The target was the peptidase S9 prolyl oligopeptidase catalytic domain-containing protein from Catonella morbi, possibly one domain of the full protein.

Target sequence: MEDVQQGLKLIEDNRIKFGIAKNQLAMLGFSGGGHLAAAGAVYGPRRPDCLLLGYPGIVHSKLRALECSDIIERVDANTPPCFLFSTAEDEVTPPEHVLTFASALAKNGVKMEVHIFTQGAHGLSLGTKLTADMNPEFINERFAQWVPLSLQWLKELWKCSLIS

Starting sequence of the 87-residue minibinder: MYLVIKITLNDDGEVEDEEAEEVDSAEDAVDIALEWMSEAESEDTSIMILKDPREGPNLLLHLPKDDDDDGSSEPATKEELVDLLES

Predicted starting complex, target first:
């Protein structure tokens, strides 16, 4: 909404000018929601402070028509920092989506961290019982490490924002 | 349906505490998240609001470190957070 976009802009402007800490907001998206979060960051005039994307749909291809087909081309130096995670076994959004997006981020000097875990089906979410809906296939202790890893990454990322 | 999760890390960066609430509206989810942020005693506390835990869009809020009592910046309002979740 316009009021949120204005609020985010004021926070961004003041943070740069005075180095003032504030509530920091990340967009978090999984699968198709990861596609939408990435699209919002590269298409819209206002961008979140960072993105956390789990097994996102990025590469437009044969099996899935993506709403935004040119996310890779729209990555630029103003793209928010990204934390990307997926599994090598994901057959719905194979790790190519994360790897291709990460390459574009690197080419544009965008801060990022990437984790591709060896095992796990598509749709693990948190990888814990909170999101497993009683299905043990969605509990994966290695994959679930994306949570503390991403929170540690955010802590490091936002500590540095006060200096620049 | 929304899942609101409070996560606190220990000094080693591991999850020390995790609380979750399930609610039916973005407004209720934001109410819980803002209450938990105001009550948090540790700067290593983060709040996730999962509108759709398998897809999104979702939010993550992190407590500001040292400067909230200095009047340094305006936090996102309840209305702004609700609008993001419903957009």

The site comprised an exposed strand from Leu25 to Phe30, a helix bearing Leu151, Lys155 and Trp158, and a loop containing Leu126 and Leu130. All structures and binding effects described here were computed, not measured. Each candidate was compared with the working design, the best so far. Three-letter names denote target residues unless marked as the binder's.

## Candidate 1

Isoleucine 5 was changed to phenylalanine, glutamate 55 to tyrosine and leucine 59 to glutamate. The originals had touched Leu130, grazed the Phe30 region and rested on Leu25, respectively.

Predicted binding was reduced. The tyrosine reached Ser31 and His122, but the glutamate lost Leu25, and binder His62 lost its backbone bond to Gln24. A charge beside a hydrophobic strand may have been responsible.

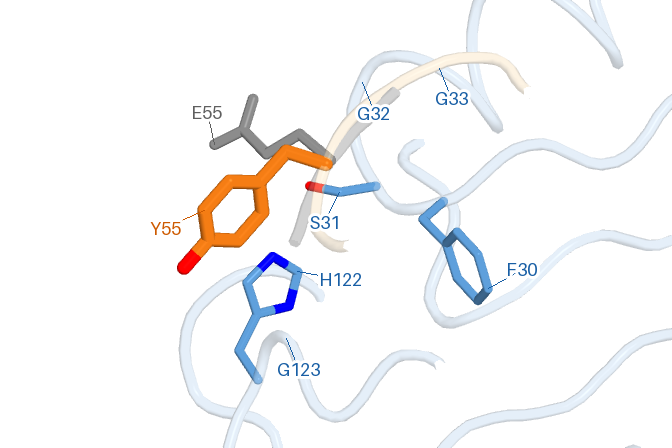
Glutamate 55 to tyrosine near Phe30, Ser31 and His122, with the old side chain gray, the new one orange and target residues blue. Only one of the repeated predictions is pictured each time, with dashes for its possible hydrogen bonds; the discussion ignores those that don't recur across predictions.

## Candidate 2

Glutamate 55, lightly touching Phe30, Gly32 and Gly33, and glutamate 74, without a steady partner, both became leucine.

Predicted binding was unchanged. Leucine 55 bonded to Gly33 through its backbone, but neither new side chain packed firmly, so their hydrophobicity probably went unused.

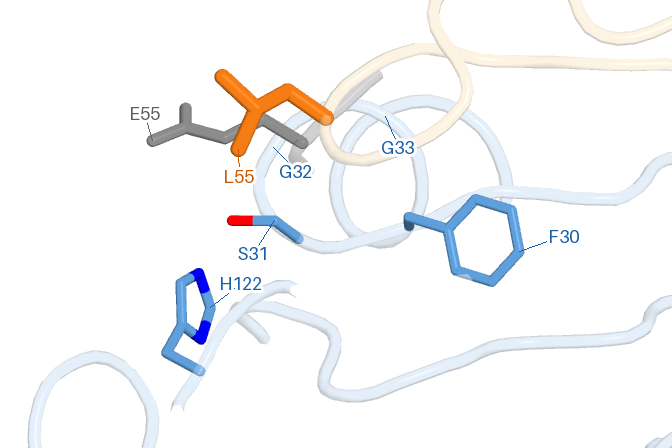
Glutamate 55 to leucine beside Phe30, Gly32 and Gly33.

## Candidate 3

Glutamate 18, which grazed Leu130, was changed to glutamine, and leucine 59, on Leu25, to alanine.

The pair left predicted binding unchanged. Glutamine remained peripheral and alanine only brushed the strand, suggesting that position 59 did not need bulk.

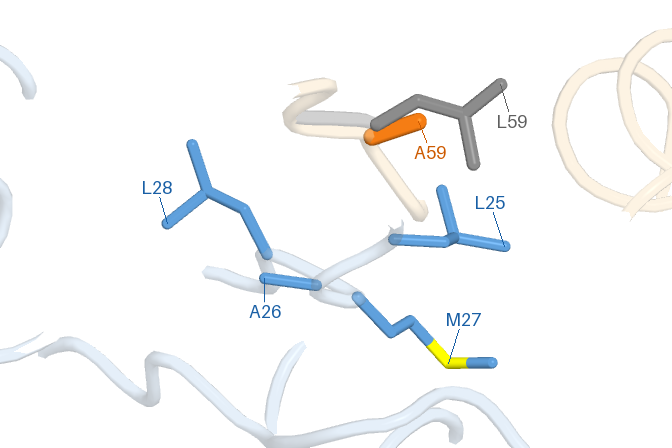
Leucine 59 to alanine near Leu25 and Leu28.

## Candidate 4

The substitutions were arginine 54 to serine and asparagine 58 to proline. Arginine had hydrogen-bonded to the Gly123 backbone and touched Phe138; asparagine had paired backbones with Leu28.

Predicted binding was reduced. Serine lost Phe138, and the binder's strand slipped by one residue, placing its Leu59 opposite Leu28. Proline lacks an amide hydrogen, which plausibly disrupted the pairing, though losing arginine may also have mattered.

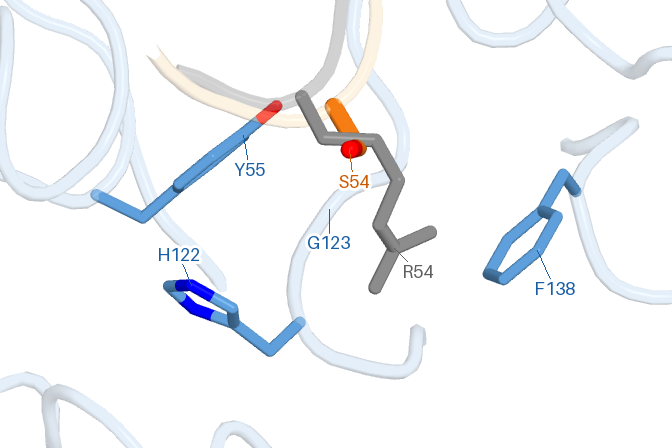
Arginine 54 to serine near Gly123 and Phe138.

## Candidate 5

Asparagine 58, the partner of Leu28, was changed to tyrosine, leucine 81 to alanine and aspartate 83 to arginine. The leucine had grazed Leu25, while the aspartate had no steady contact.

Predicted binding was greatly reduced. Tyrosine kept the backbone bond and reached Phe30, but the binder shifted and its Leu61 left Leu25. The ring may have been too bulky for the original fit.

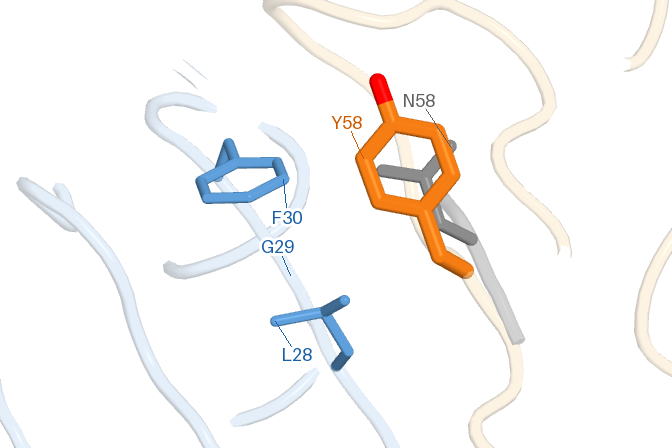
Asparagine 58 to tyrosine beside Leu28 and Phe30.

## Candidate 6

Alanine 20, on Leu130, became proline. Histidine 62, backbone-bonded to Gln24 and resting on Trp158, became glutamate.

Predicted binding was essentially unchanged. Both kept their contacts, and glutamate formed a salt bridge with Lys155 while binder Asp44 lost its own. One ion pair had apparently replaced another.

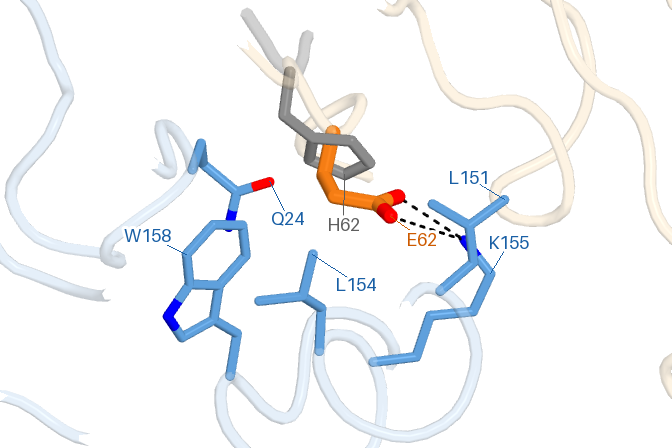
Histidine 62 to glutamate near Gln24, Lys155 and Trp158.

## Candidate 7

Aspartate 44, salt-bridged to Lys155, was changed to leucine, and leucine 59, on Leu25, to phenylalanine.

Together they left predicted binding unchanged. Leucine lay against Lys155 and phenylalanine against Leu25, suggesting that the salt bridge was dispensable and that position 59 had room for a ring.

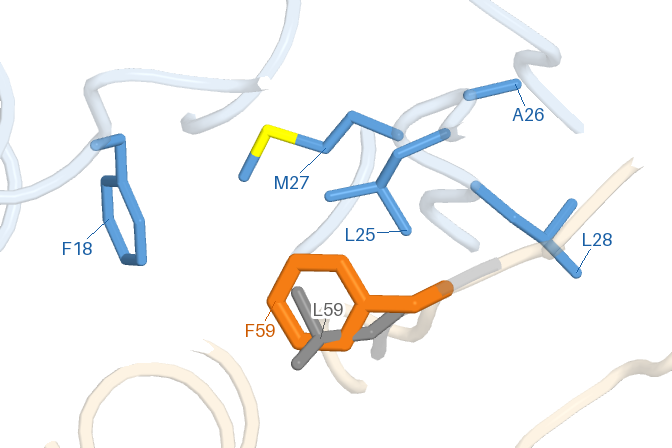
Leucine 59 to phenylalanine near Leu25 and Met27.

## Candidate 8

Leucine 3 was changed to methionine and leucine 50 to arginine. These strand residues had packed against Leu130 and Leu126, respectively.

A large reduction in predicted binding followed. Methionine only skimmed the loop, and arginine exchanged its packing for a hydrogen bond to Ser125. That bond probably could not repay the cost of placing a charge in a hydrophobic patch.

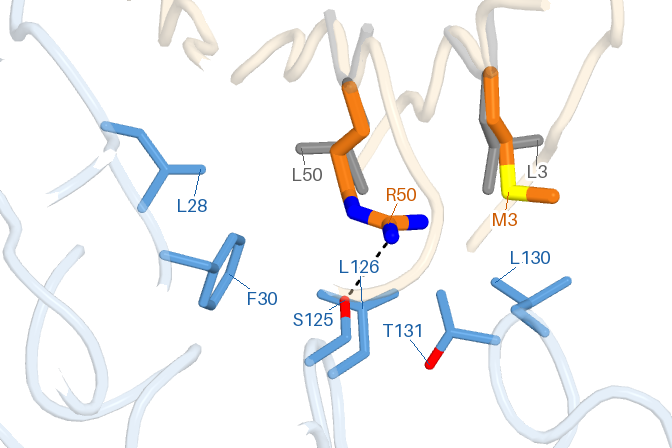
Leucine 50 to arginine and leucine 3 to methionine near Leu126 and Leu130.

## Candidate 9

Glutamate 55, loosely beside Phe30 and Gly33, became glutamine, and asparagine 58, paired with Leu28, became aspartate.

Predicted binding was unchanged, and the contacts were much as before. Aspartate closely resembles asparagine in shape, so size may have mattered more than charge at position 58.

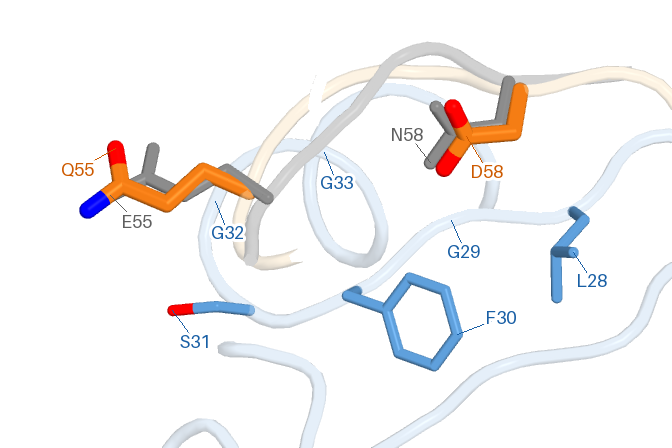
Asparagine 58 to aspartate and glutamate 55 to glutamine beside Leu28, Phe30 and Gly33.

## Candidate 10

Asparagine 58, which both bonded to and packed on Leu28, was changed to glycine. Alanine 76, a strand residue with no steady contact, became valine.

Predicted binding was improved, and this became the working design. Glycine preserved the backbone bond, valine met Ile11 and Ile20, and binder Leu50 reached Phe30. Relief of crowding, added hydrophobic packing or both could explain the gain.

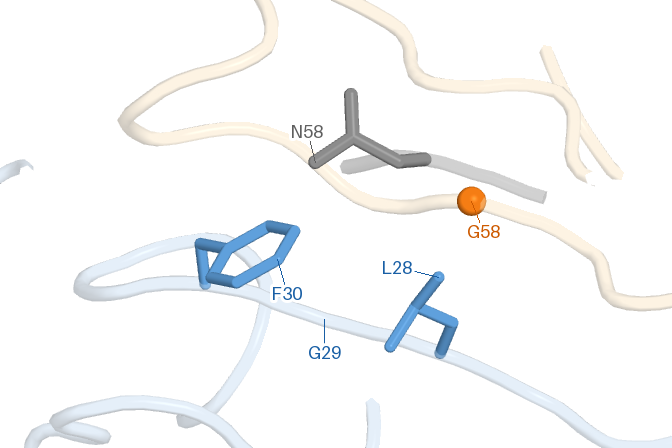
Asparagine 58 to glycine beside Leu28, Gly29 and Phe30.

## Candidate 11

Serine 46, on Leu151, was changed to valine, and glycine 58, backbone-bonded to Leu28, to tyrosine.

Predicted binding was sharply reduced. Valine retained Leu151, but tyrosine pressed on Leu28 and Phe30, the binder moved, and its Leu50 lost Phe30. The resemblance to candidate 5 pointed to bulk at position 58, although neither candidate tested it alone.

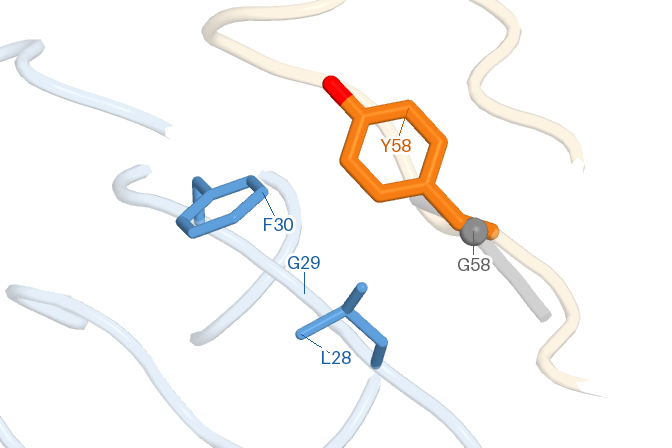
Glycine 58 to tyrosine beside Leu28 and Phe30.

## Candidate 12

Aspartate 44 and glutamate 74 became serine, and leucine 84 became alanine. They had respectively bridged to Lys155, grazed Ile20 and packed among Gly7, Leu8, Ile11 and Met27.

Predicted binding was unchanged, although none of the replacements held a steady contact. The lost interactions may have been minor, or offset by a new salt bridge from binder Glu80 to Arg46.

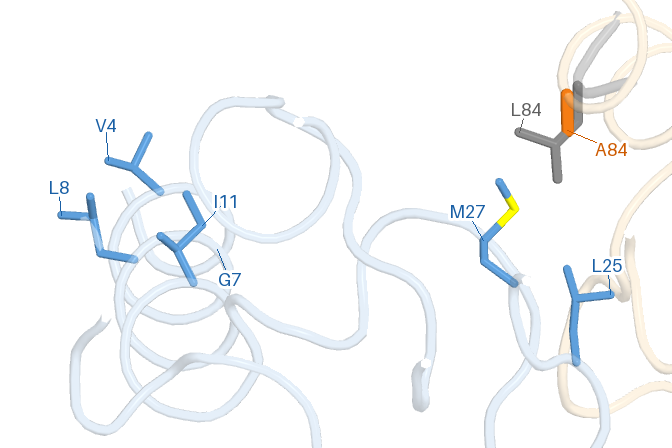
Leucine 84 to alanine near Leu8, Ile11 and Met27.

## Candidate 13

Leucine 60 was changed to methionine, and glutamate 80 and leucine 84 to tyrosine. Leucine 60 had paired with Ala26 and touched Leu151 and Leu154; glutamate had contacted Leu10 and Asn14; leucine 84 had lain near Ile11 and Met27.

These substitutions left predicted binding unchanged. Methionine kept the pairing and Leu151 but traded Leu154 for Leu52, while both tyrosines settled on Met27. The exchanges appeared roughly even.

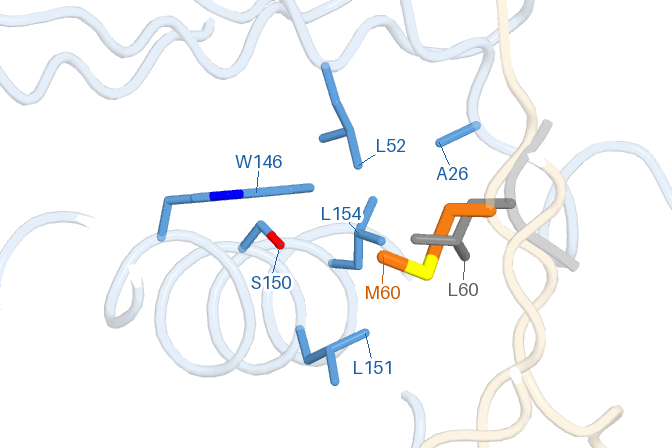
Leucine 60 to methionine near Leu52, Leu151 and Leu154.

## Candidate 14

Isoleucine 5 became leucine, leucine 9 glutamate and glutamate 43 lysine. The originals had touched Leu126, packed on Pro148 and Leu151, and grazed Lys155, respectively.

Predicted binding was about unchanged. Leucine kept Leu126 and lysine found no partner. The new glutamate bridged to Lys155, perhaps compensating for lost packing on Pro148.

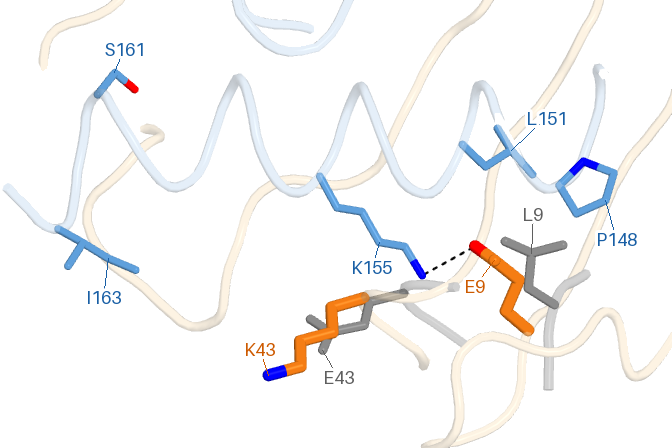
Leucine 9 to glutamate and glutamate 43 to lysine near Pro148, Leu151 and Lys155.

## Candidate 15

Histidine 62, bonded to Gln24 and lying against Lys155 and Trp158, was changed to alanine. Glycine 71, a loop residue without steady contact, became proline.

Predicted binding was improved, and both substitutions were carried forward. Alanine kept Trp158 and added backbone hydrogen bonding to Gln24, possibly by allowing a closer approach. Proline found no partner but may have stiffened the loop.

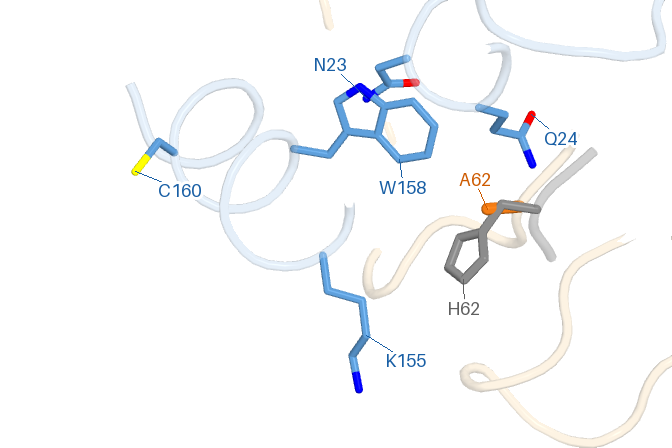
Histidine 62 to alanine near Gln24 and Trp158.

## Candidate 16

Proline 53 was changed to isoleucine, leucine 63 to proline and proline 75 to isoleucine. The first had bonded to Ser125 through its backbone and touched Thr131, the second had grazed Gln24, and the third had rested on Phe18.

Predicted binding was improved, and all three were kept. Positions 53 and 63 retained their contacts, while isoleucine 75 packed on Gly19 and Ile20, with binder Leu34 and Leu61 joining it there. Isoleucine suits a strand better than proline and may have consolidated this edge, though its effect was not isolated.

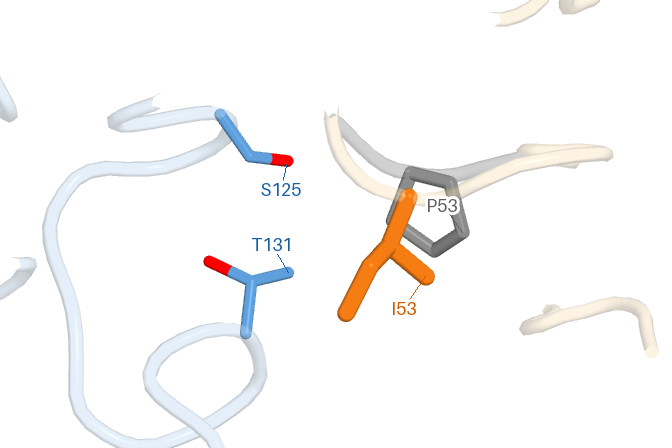
Proline 53 to isoleucine beside Ser125 and Thr131.

## The final design

Candidate 16 was the best overall, combining the substitutions of candidates 10, 15 and 16. Its predicted binding was greatly improved over the start, and its interface was modelled with confidence.

Final sequence: MYLVIKITLNDDGEVEDEEAEEVDSAEDAVDIALEWMSEAESEDTSIMILKDIREGPGLLLAPPKDDDDDPSSEIVTKEELVDLLES

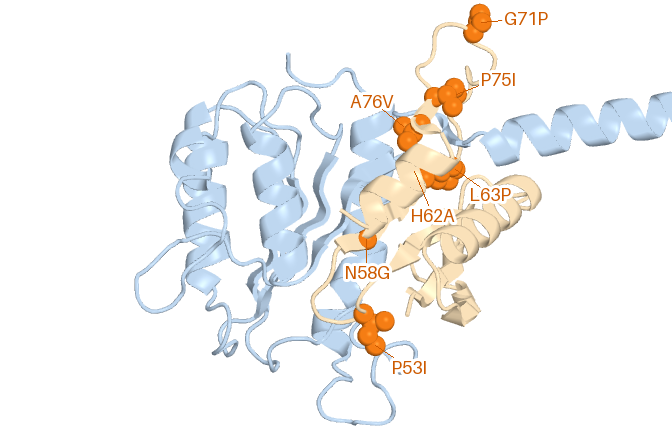
The final complex, with the target pale blue, the binder pale orange and side chains differing from the start as orange spheres.

The predictions favored a binder that paired backbones with the target: positions 58, 60 and 62 with Leu28, Ala26 and Gln24, and positions 74, 76 and 78 with Lys22, Ile20 and Phe18. Small residues suited positions 58 and 62, leucine or methionine suited 60, and branched hydrophobic residues suited 75 and 76.

Around this core, the favored design placed binder Leu50 against Leu28, Phe30 and Leu126, binder Ile7 and Met48 against the helix near Val147, and binder Arg54 beside Gly123 and Phe138. Salt bridges to Lys155 appeared optional.

The predictions argued against tyrosine or proline at position 58, arginine at 50 and, more tentatively, glutamate at 59. Because every candidate combined substitutions, these preferences remained inferences.